Client: The target is a Streptomyces acyl carrier protein: MNSNLIRILHTGLNVTQESLQPDATLADLGFDSLALVELSMLLKEQAQIDISDTDLHQAGTLGAINGLVEQKLAEQ

My starting nanobody, numbered sequentially along the chain, is: DVQLVESGGGLVQPGGSLRLSCAASGDISRIVPMGWYRQAPGKQRELVATIFRFGVRSYADSVKGRFTISRDNAKNTVYLQMNSLRPEDTAVYYCNAKILRASGPLYDYWGQGTLVTVSS

This is the structural model for those sequences.
Amino acid sequence: MNSNLIRILHTGLNVTQESLQPDATLADLGFDSLALVELSMLLKEQAQIDISDTDLHQAGTLGAINGLVEQKLAEQ
Amino acid sequence: DVQLVESGGGLVQPGGSLRLSCAASGDISRIVPMGWYRQAPGKQRELVATIFRFGVRSYADSVKGRFTISRDNAKNTVYLQMNSLRPEDTAVYYCNAKILRASGPLYDYWGQGTLVTVSS
């Protein structure tokens, strides 16, 4: 998984390393709407990756979120 | 409802320091980030610094290395330590909080502003 995404989840949102599995759901990560807004802002601020909280919600799993991150990086 | 009250502005010489405070009160449980913006006469309001719930900080390039944002969670207060001040830092400084309401969109709340003047 993308190293910036992993760092942001771990340091910025206090997600444990053990929880960082590709099939982890938003519920498994403990993510509510507040966490998704914060993740969207941190991705933009720390990694210049522009993904909305709505798109993060629709992705549903950490693996799918990583897919969005990789897609946005390829579009640069 | 949320109230933000800034303090600490004033007149200072170039190279000097000021510390701004922003006390948050009211329904503050869903604050995503807090931050400082500034607006100089005739210019657009610009972001200066942001602090997130778990302590990640971000700064505008023009203030990196000179300004430090911090938070005291027990007091629900955010600070901006401004060092090595320059005349171009002269502006009204505004505290901002972005709050996600249970039933609504993300809302921006603003303080009244505090004037910082850097002049010889």
């Amino acid at each position: 998984m993308n190293s910036n995404l992993i760092r942001i989840l771990h340091t910025g949102l206090n997600v444990t390393q053990e929880s960082l599995q590709p099939d982890a759901t938003l519920a498994d990560l403990g993510f509510d709407s507040l966490a998704l807004v914060e993740l969207s802002m941190l991705l933009k601020e720390q990694a210049q990756i522009d993904i909305s909280d709505t798109d993060l919600h629709q992705a549903g799993t950490l693996g799918a979120i990583n897919g969005l991150v990789e897609q946005k990086l390829a579009e640069q | 409802d949320v109230q933000l009250v800034e303090s600490g502005g004033g007149l200072v010489q170039p190279g000097g320091s000021l510390r701004l405070s922003c006390a948050a009160s009211g329904d503050i449980s869903r604050i995503v980030p807090m931050g400082w913006y500034r607006q100089a006469p005739g210019k657009q309001r610009e972001l200066v610094a942001t602090i997130f719930r778990f302590g990640v900080r971000s700064y505008a390039d023009s203030v990196k290395g000179r300004f430090t944002i911090s938070r005291d969670n027990a007091k629900n207060t955010v600070y901006l330590q401004m060092n090595s001040l320059r005349p171009e830092d002269t502006a009204v400084y505004y505290c901002n909080a972005k709050i996600l309401r249970a039933s609504g969109p993300l809302y921006d709340y603003w303080g009244q502003g505090t004037l910082v003047t850097v002049s010889s």

Consultant: All the structures and binding outcomes here are computed predictions, not measurements.

Client: What happens to binding if we go with Arg53→Asp?

Consultant: It is predicted to get much weaker. Arg53, in the binder's CDR2, lies against the target's Leu34 and Glu38, making a salt bridge and a backbone hydrogen bond with the glutamate. The mutant has no reliable pose. Aspartate probably trades that attraction for repulsion, so the starting design remains the incumbent.

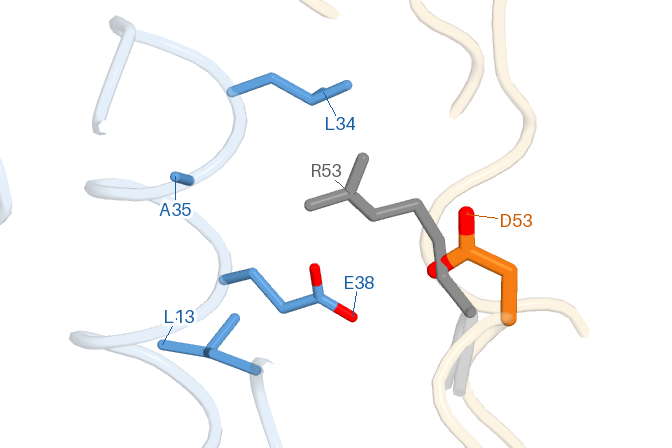
Arg53→Asp laid onto the earlier pose near target Leu34 and Glu38, with the old side chain gray, the new one orange and target residues blue. In every panel, a dashed line is a polar contact in that particular model; only those that persist from model to model count as bonds in the text.

Client: Could Arg30→Gly + Phe54→Ile give the binder a tighter hold on the target?

Consultant: No, the modelled hold is far looser. In the incumbent, CDR1's Arg30 hydrogen-bonds to target Ser33, and CDR2's Phe54 covers target Gly12, Leu13 and Asn14. The mutant cannot be placed with confidence. Losing either the hydrogen-bonding side chain or the flat ring could be responsible.

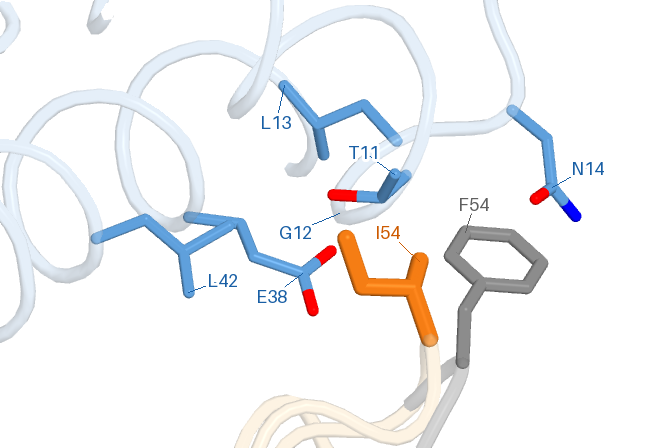
Phe54→Ile laid onto the earlier pose, beside target Gly12, Leu13 and Asn14.

Client: Claim: the Phe52→Tyr + Phe54→Arg mutant and the incumbent bind about equally. True or false?

Consultant: False; the mutant is predicted to bind worse. CDR2's Phe52 sits against target Glu38, Met41, Leu42 and Glu45, along one helix face. Tyrosine adds a hydroxyl there, while arginine replaces the ring at 54 with a flexible, charged chain. The resulting pose is too uncertain to show which matters.

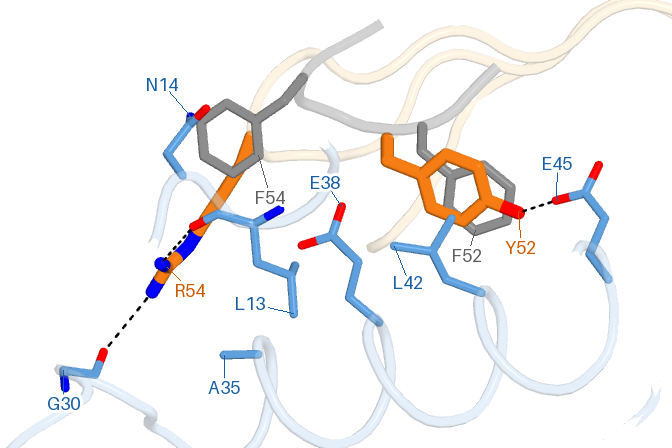
Phe52→Tyr + Phe54→Arg, with target Leu13, Asn14, Glu38, Leu42 and Glu45.

Client: How does binding respond to Phe52→Ile + Leu106→Trp?

Consultant: Predicted binding drops sharply, and no dependable pose emerges. Isoleucine may cover less of the helix than Phe52 does. Tryptophan may also be too bulky where CDR3's Leu106 rests on target Val37, but the pair doesn't separate those effects.

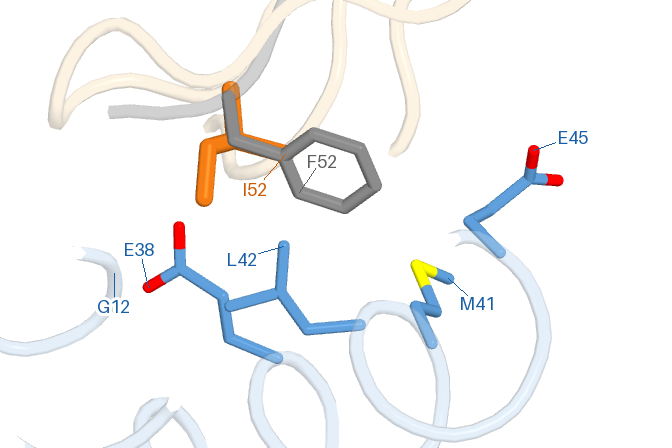
Phe52→Ile laid onto the earlier pose, among target Glu38, Met41, Leu42 and Glu45.

Client: Could Ser58→Arg + Leu100→Val tighten the hold?

Consultant: No, a looser hold is expected. In CDR2, arginine replaces Ser58's hydrogen bond to target Glu45 with packing and a salt bridge. In CDR3, the shorter valine keeps target Leu34 and Val37 but misses Ser33. Binder Lys98 gains target Met41, while binder Val32 loses Val37. Perhaps the thinner packing outweighs the new charge pair.

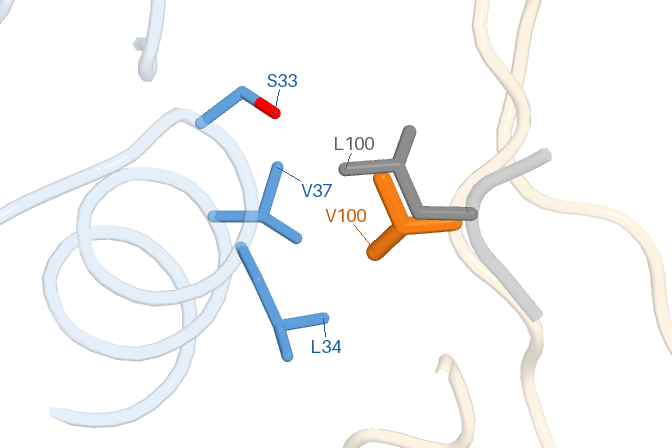
Leu100→Val beside target Ser33, Leu34 and Val37.

Client: True or false: the Lys98→Arg mutant binds about as well as the incumbent?

Consultant: True, the predictions are about equal. Either side chain at this CDR3 position only grazes target Met41, so exchanging one positive charge for another plausibly changes little. Binder Leu106 picks up Met41 without evident benefit, and the incumbent stays.

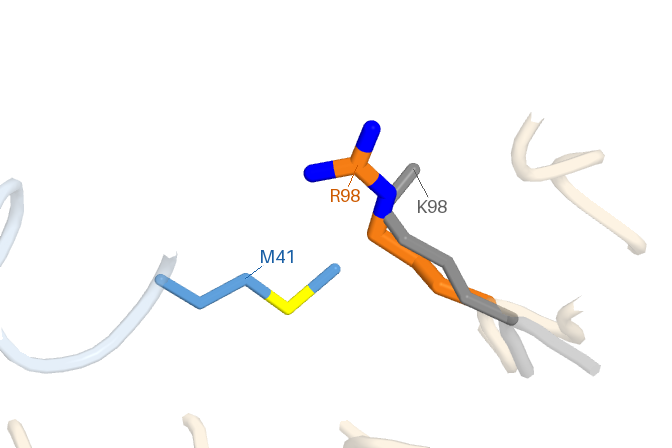
Lys98→Arg next to target Met41.

Client: What happens if we go with Val32→Thr + Phe54→Val?

Consultant: Computed binding gets much weaker. CDR1's Val32 nestles against target Val37, Glu38 and Met41, and threonine puts a hydroxyl into that largely oily patch. Valine at 54 offers less surface to target Gly12, Leu13 and Asn14. With no trustworthy pose, both remain suspects.

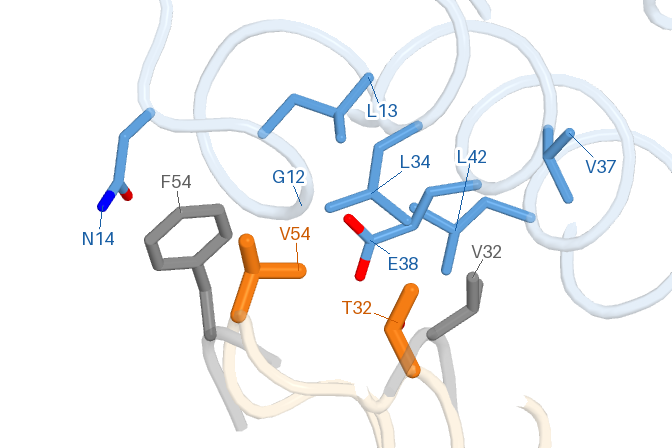
Val32→Thr + Phe54→Val laid onto the earlier pose, near target Leu13, Asn14, Val37 and Glu38.

Client: Could Val32→Leu give a tighter hold?

Consultant: No, the predicted hold stays similar. Leucine keeps target Val37 and Glu38 and exchanges Met41 for Leu34. Binder Arg30 swaps its hydrogen bond to target Ser33 for a salt bridge with Asp32, and binder Thr50 and Val56 reach target Glu45 and Thr11, respectively. However, target Glu38 loses Phe52's packing and Arg53's backbone hydrogen bond. The changes seem to cancel, and the incumbent stands.

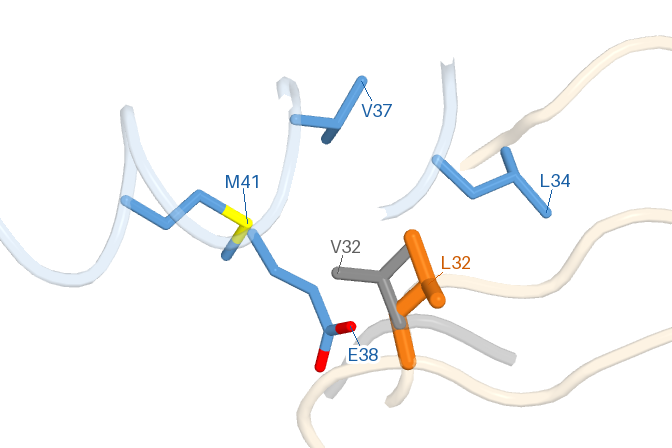
Val32→Leu among target Leu34, Val37, Glu38 and Met41.

Client: Claim: Arg57→Thr + Ser58→Lys binds about as well as the incumbent. True or false?

Consultant: True, as modelled, so we keep the incumbent. Position 57 in CDR2 makes no lasting target contact with either residue. Lysine forms a salt bridge with target Glu45 and packs against it, while binder Val32 loses target Val37. An exposed charge pair competes with water, which may be why neither lysine nor arginine at 58 brings an evident gain.

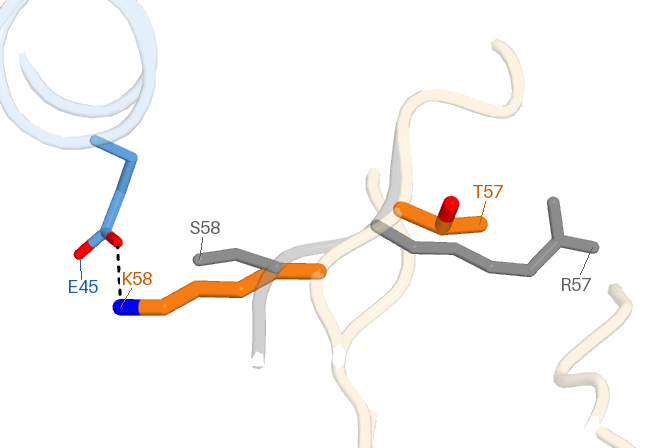
Arg57→Thr + Ser58→Lys, with target Glu45.

Client: What does Val32→Arg + Phe54→Pro do to binding?

Consultant: It weakens greatly in the prediction, leaving no credible pose. Arginine brings bulk and charge to where Val32 meets target Val37, Glu38 and Met41. Proline removes the aromatic ring beside target Leu13 and constrains the CDR2 backbone. Either could disrupt the fit.

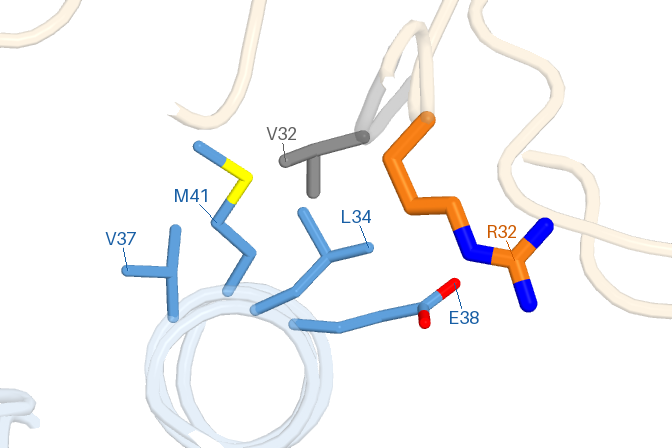
Val32→Arg laid onto the earlier pose, facing target Leu34, Val37, Glu38 and Met41.

Client: Could Leu106→Phe strengthen the hold?

Consultant: No, the computed hold is looser. Leu106 leans on target Val37, but the mutant's placement is uncertain. Since this substitution comes alone, and tryptophan here also belongs to a losing mutant, I infer that an aromatic ring fits this spot poorly.

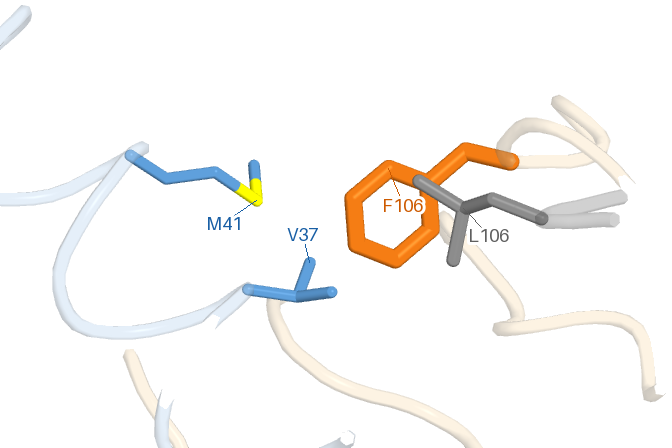
Leu106→Phe near target Val37 and Met41.

Client: True or false: Phe54→Leu + Val56→Leu binds about as well as the incumbent?

Consultant: False; it is expected to bind far worse, and it finds no convincing pose. Leucine at 54 stays hydrophobic but lacks the flat face that meets target Gly12, Leu13 and Asn14. At 56, also in CDR2, it may crowd target Leu42, which valine already touches.

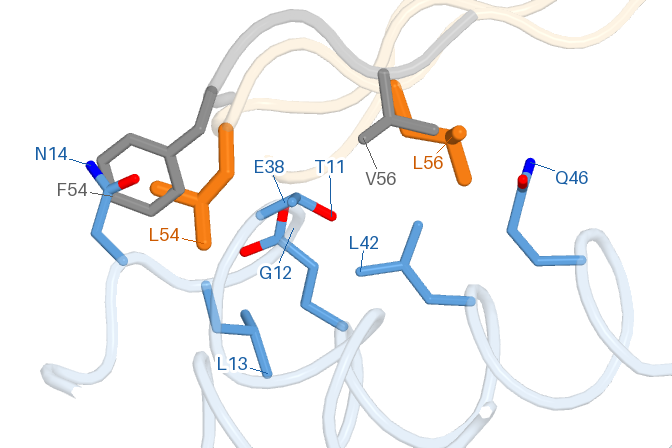
Phe54→Leu + Val56→Leu laid onto the earlier pose, near target Gly12, Leu13, Asn14 and Leu42.

Client: What happens to binding with Ile31→Leu?

Consultant: Predicted binding improves greatly, making this mutant the incumbent. Neither residue at this CDR1 position keeps contact with the target, yet the pose shifts. Binder Pro33 gains target Leu34 and Glu38, and framework Leu47 reaches target Glu45. Binder Arg30 gives up its bond to target Ser33, and binder Val32 leaves Val37 and Glu38. The effect looks indirect: moving the side chain's branch away from the backbone may let the loop settle differently.

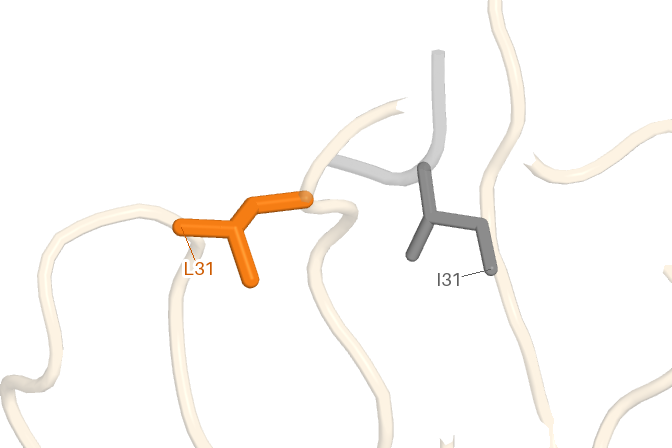
Ile31→Leu with the old binder laid onto the new pose, and no target residue close enough to draw.

Client: With Leu31 in place, could Phe54→Arg + Val56→Leu give a tighter hold?

Consultant: No, a much looser one is predicted, with no settled pose. Phe54 now meets target Leu13 and Asn14, and Val56 lies against target Gly12. Arginine may suit that helix end poorly, or leucine may be too large. Each substitution has now appeared in two losing pairs, never alone.

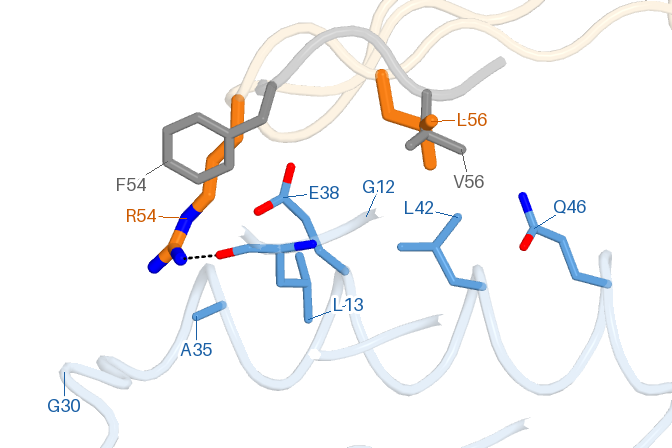
Phe54→Arg + Val56→Leu, with target Gly12, Leu13, Glu38 and Leu42.

Client: Claim: Phe52→Tyr + Phe54→Arg, made on this incumbent, binds about equally. True or false?

Consultant: False; modelled binding is far worse. Tyr52 keeps target Glu38, Met41 and Leu42 and adds a hydrogen bond to Glu45. Arg54 leaves target Asn14, packs against Leu13 and Phe31, hydrogen-bonds to the backbones of Leu13 and Gly30, and makes a backbone hydrogen bond with Glu38. But the pose shifts: binder Arg30 and Val32 gain packing, while Pro33 and Leu47 lose the contacts that came with Leu31. The extra hydrogen bonds apparently don't compensate.

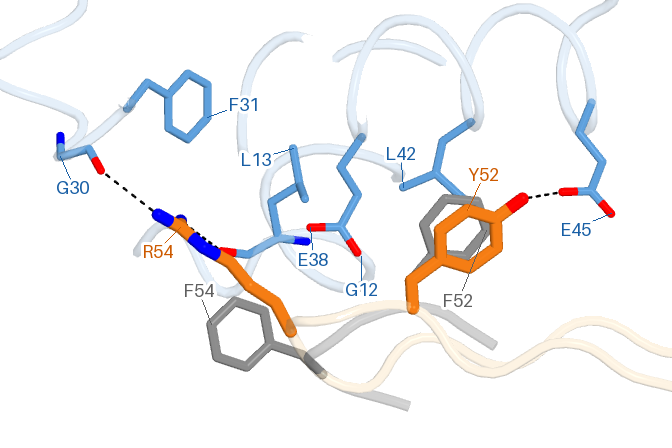
Phe52→Tyr + Phe54→Arg, with target Leu13, Gly30, Phe31, Glu38 and Glu45.

Client: What happens if we go with Phe54→His + Leu106→Ile?

Consultant: Binding is predicted to improve, and this mutant becomes the incumbent. His54 keeps target Asn14 but releases Leu13, while Ile106 adds target Ser33 to Leu34 and Val37. Binder Thr50 gains a hydrogen bond to target Glu45, and binder Val56 reaches Leu42. A polar ring may suit the asparagine, and isoleucine may fit the helix more closely, but neither can be credited alone.

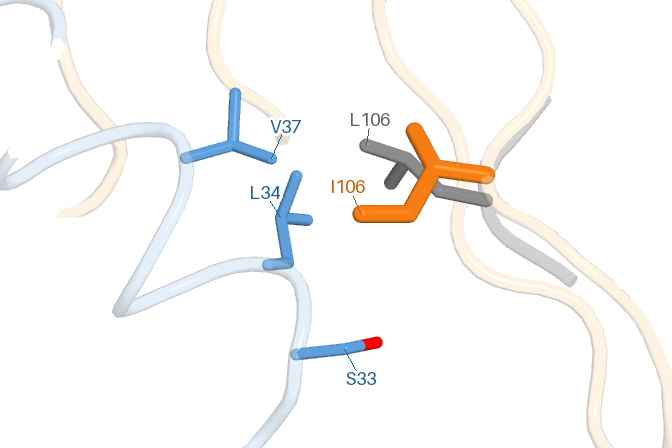
Leu106→Ile against target Ser33, Leu34 and Val37.

Client: Could Phe52→Leu + Tyr59→Met give a tighter hold?

Consultant: No, the expected hold is far looser, and the pose becomes unreliable. Leucine removes the ring spanning target Glu38, Met41 and Leu42. Tyr59, in CDR2, has no persistent target contact, so I suspect position 52, though methionine could disturb the binder itself.

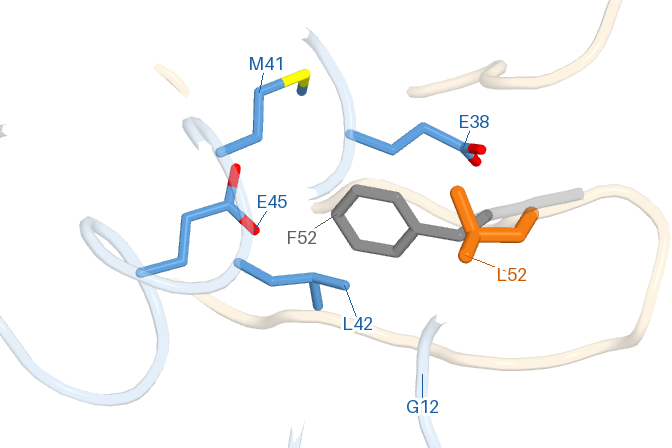
Phe52→Leu laid onto the earlier pose, facing target Glu38, Met41 and Leu42.

Client: Which design is best overall?

Consultant: The one carrying Ile31→Leu + Phe54→His + Leu106→Ile. It is predicted to bind far better than the start, with a confidently modelled interface: DVQLVESGGGLVQPGGSLRLSCAASGDISRLVPMGWYRQAPGKQRELVATIFRHGVRSYADSVKGRFTISRDNAKNTVYLQMNSLRPEDTAVYYCNAKILRASGPIYDYWGQGTLVTVSS

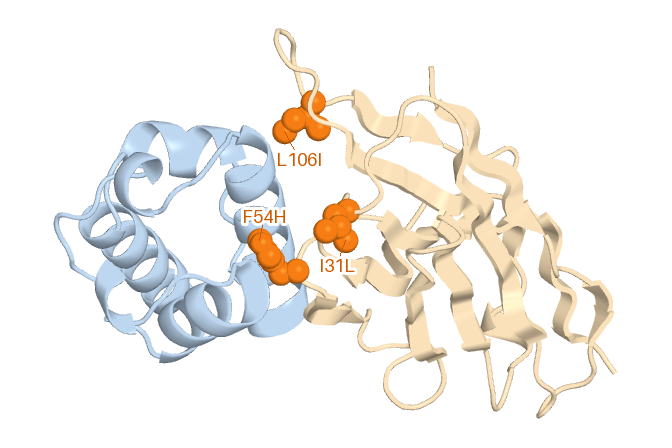
The final complex, with the target pale blue, the binder pale orange and side chains that differ from the start as orange spheres.

Client: So what does this target want from a binder?

Consultant: The predictions favor hydrophobic cover along its helix, with polar partners for its acidic residues. On the binder, that means phenylalanine at 52 over target Glu38, Met41 and Leu42, and positively charged Arg53 bridging target Asp32 and Glu38. Binder Pro33, Leu100 and Ile106 gather around target Leu34, and Lys98 lies across Val37 and Met41. Small hydroxyl side chains at 50 and 58 suffice for target Glu45, helped by Leu47's packing.

They also favor a ring at binder position 54, with histidine beside target Asn14 in the best design, and compact valine at 56. Leucine at 31 gives the largest predicted gain, without a steady contact of its own.

They disfavor aspartate at 53 and aromatic bulk at 106. Replacing Phe52, enlarging Val56, shortening Leu100, making position 32 polar or giving 54 a non-aromatic side chain also looks risky, though that evidence comes only from paired substitutions.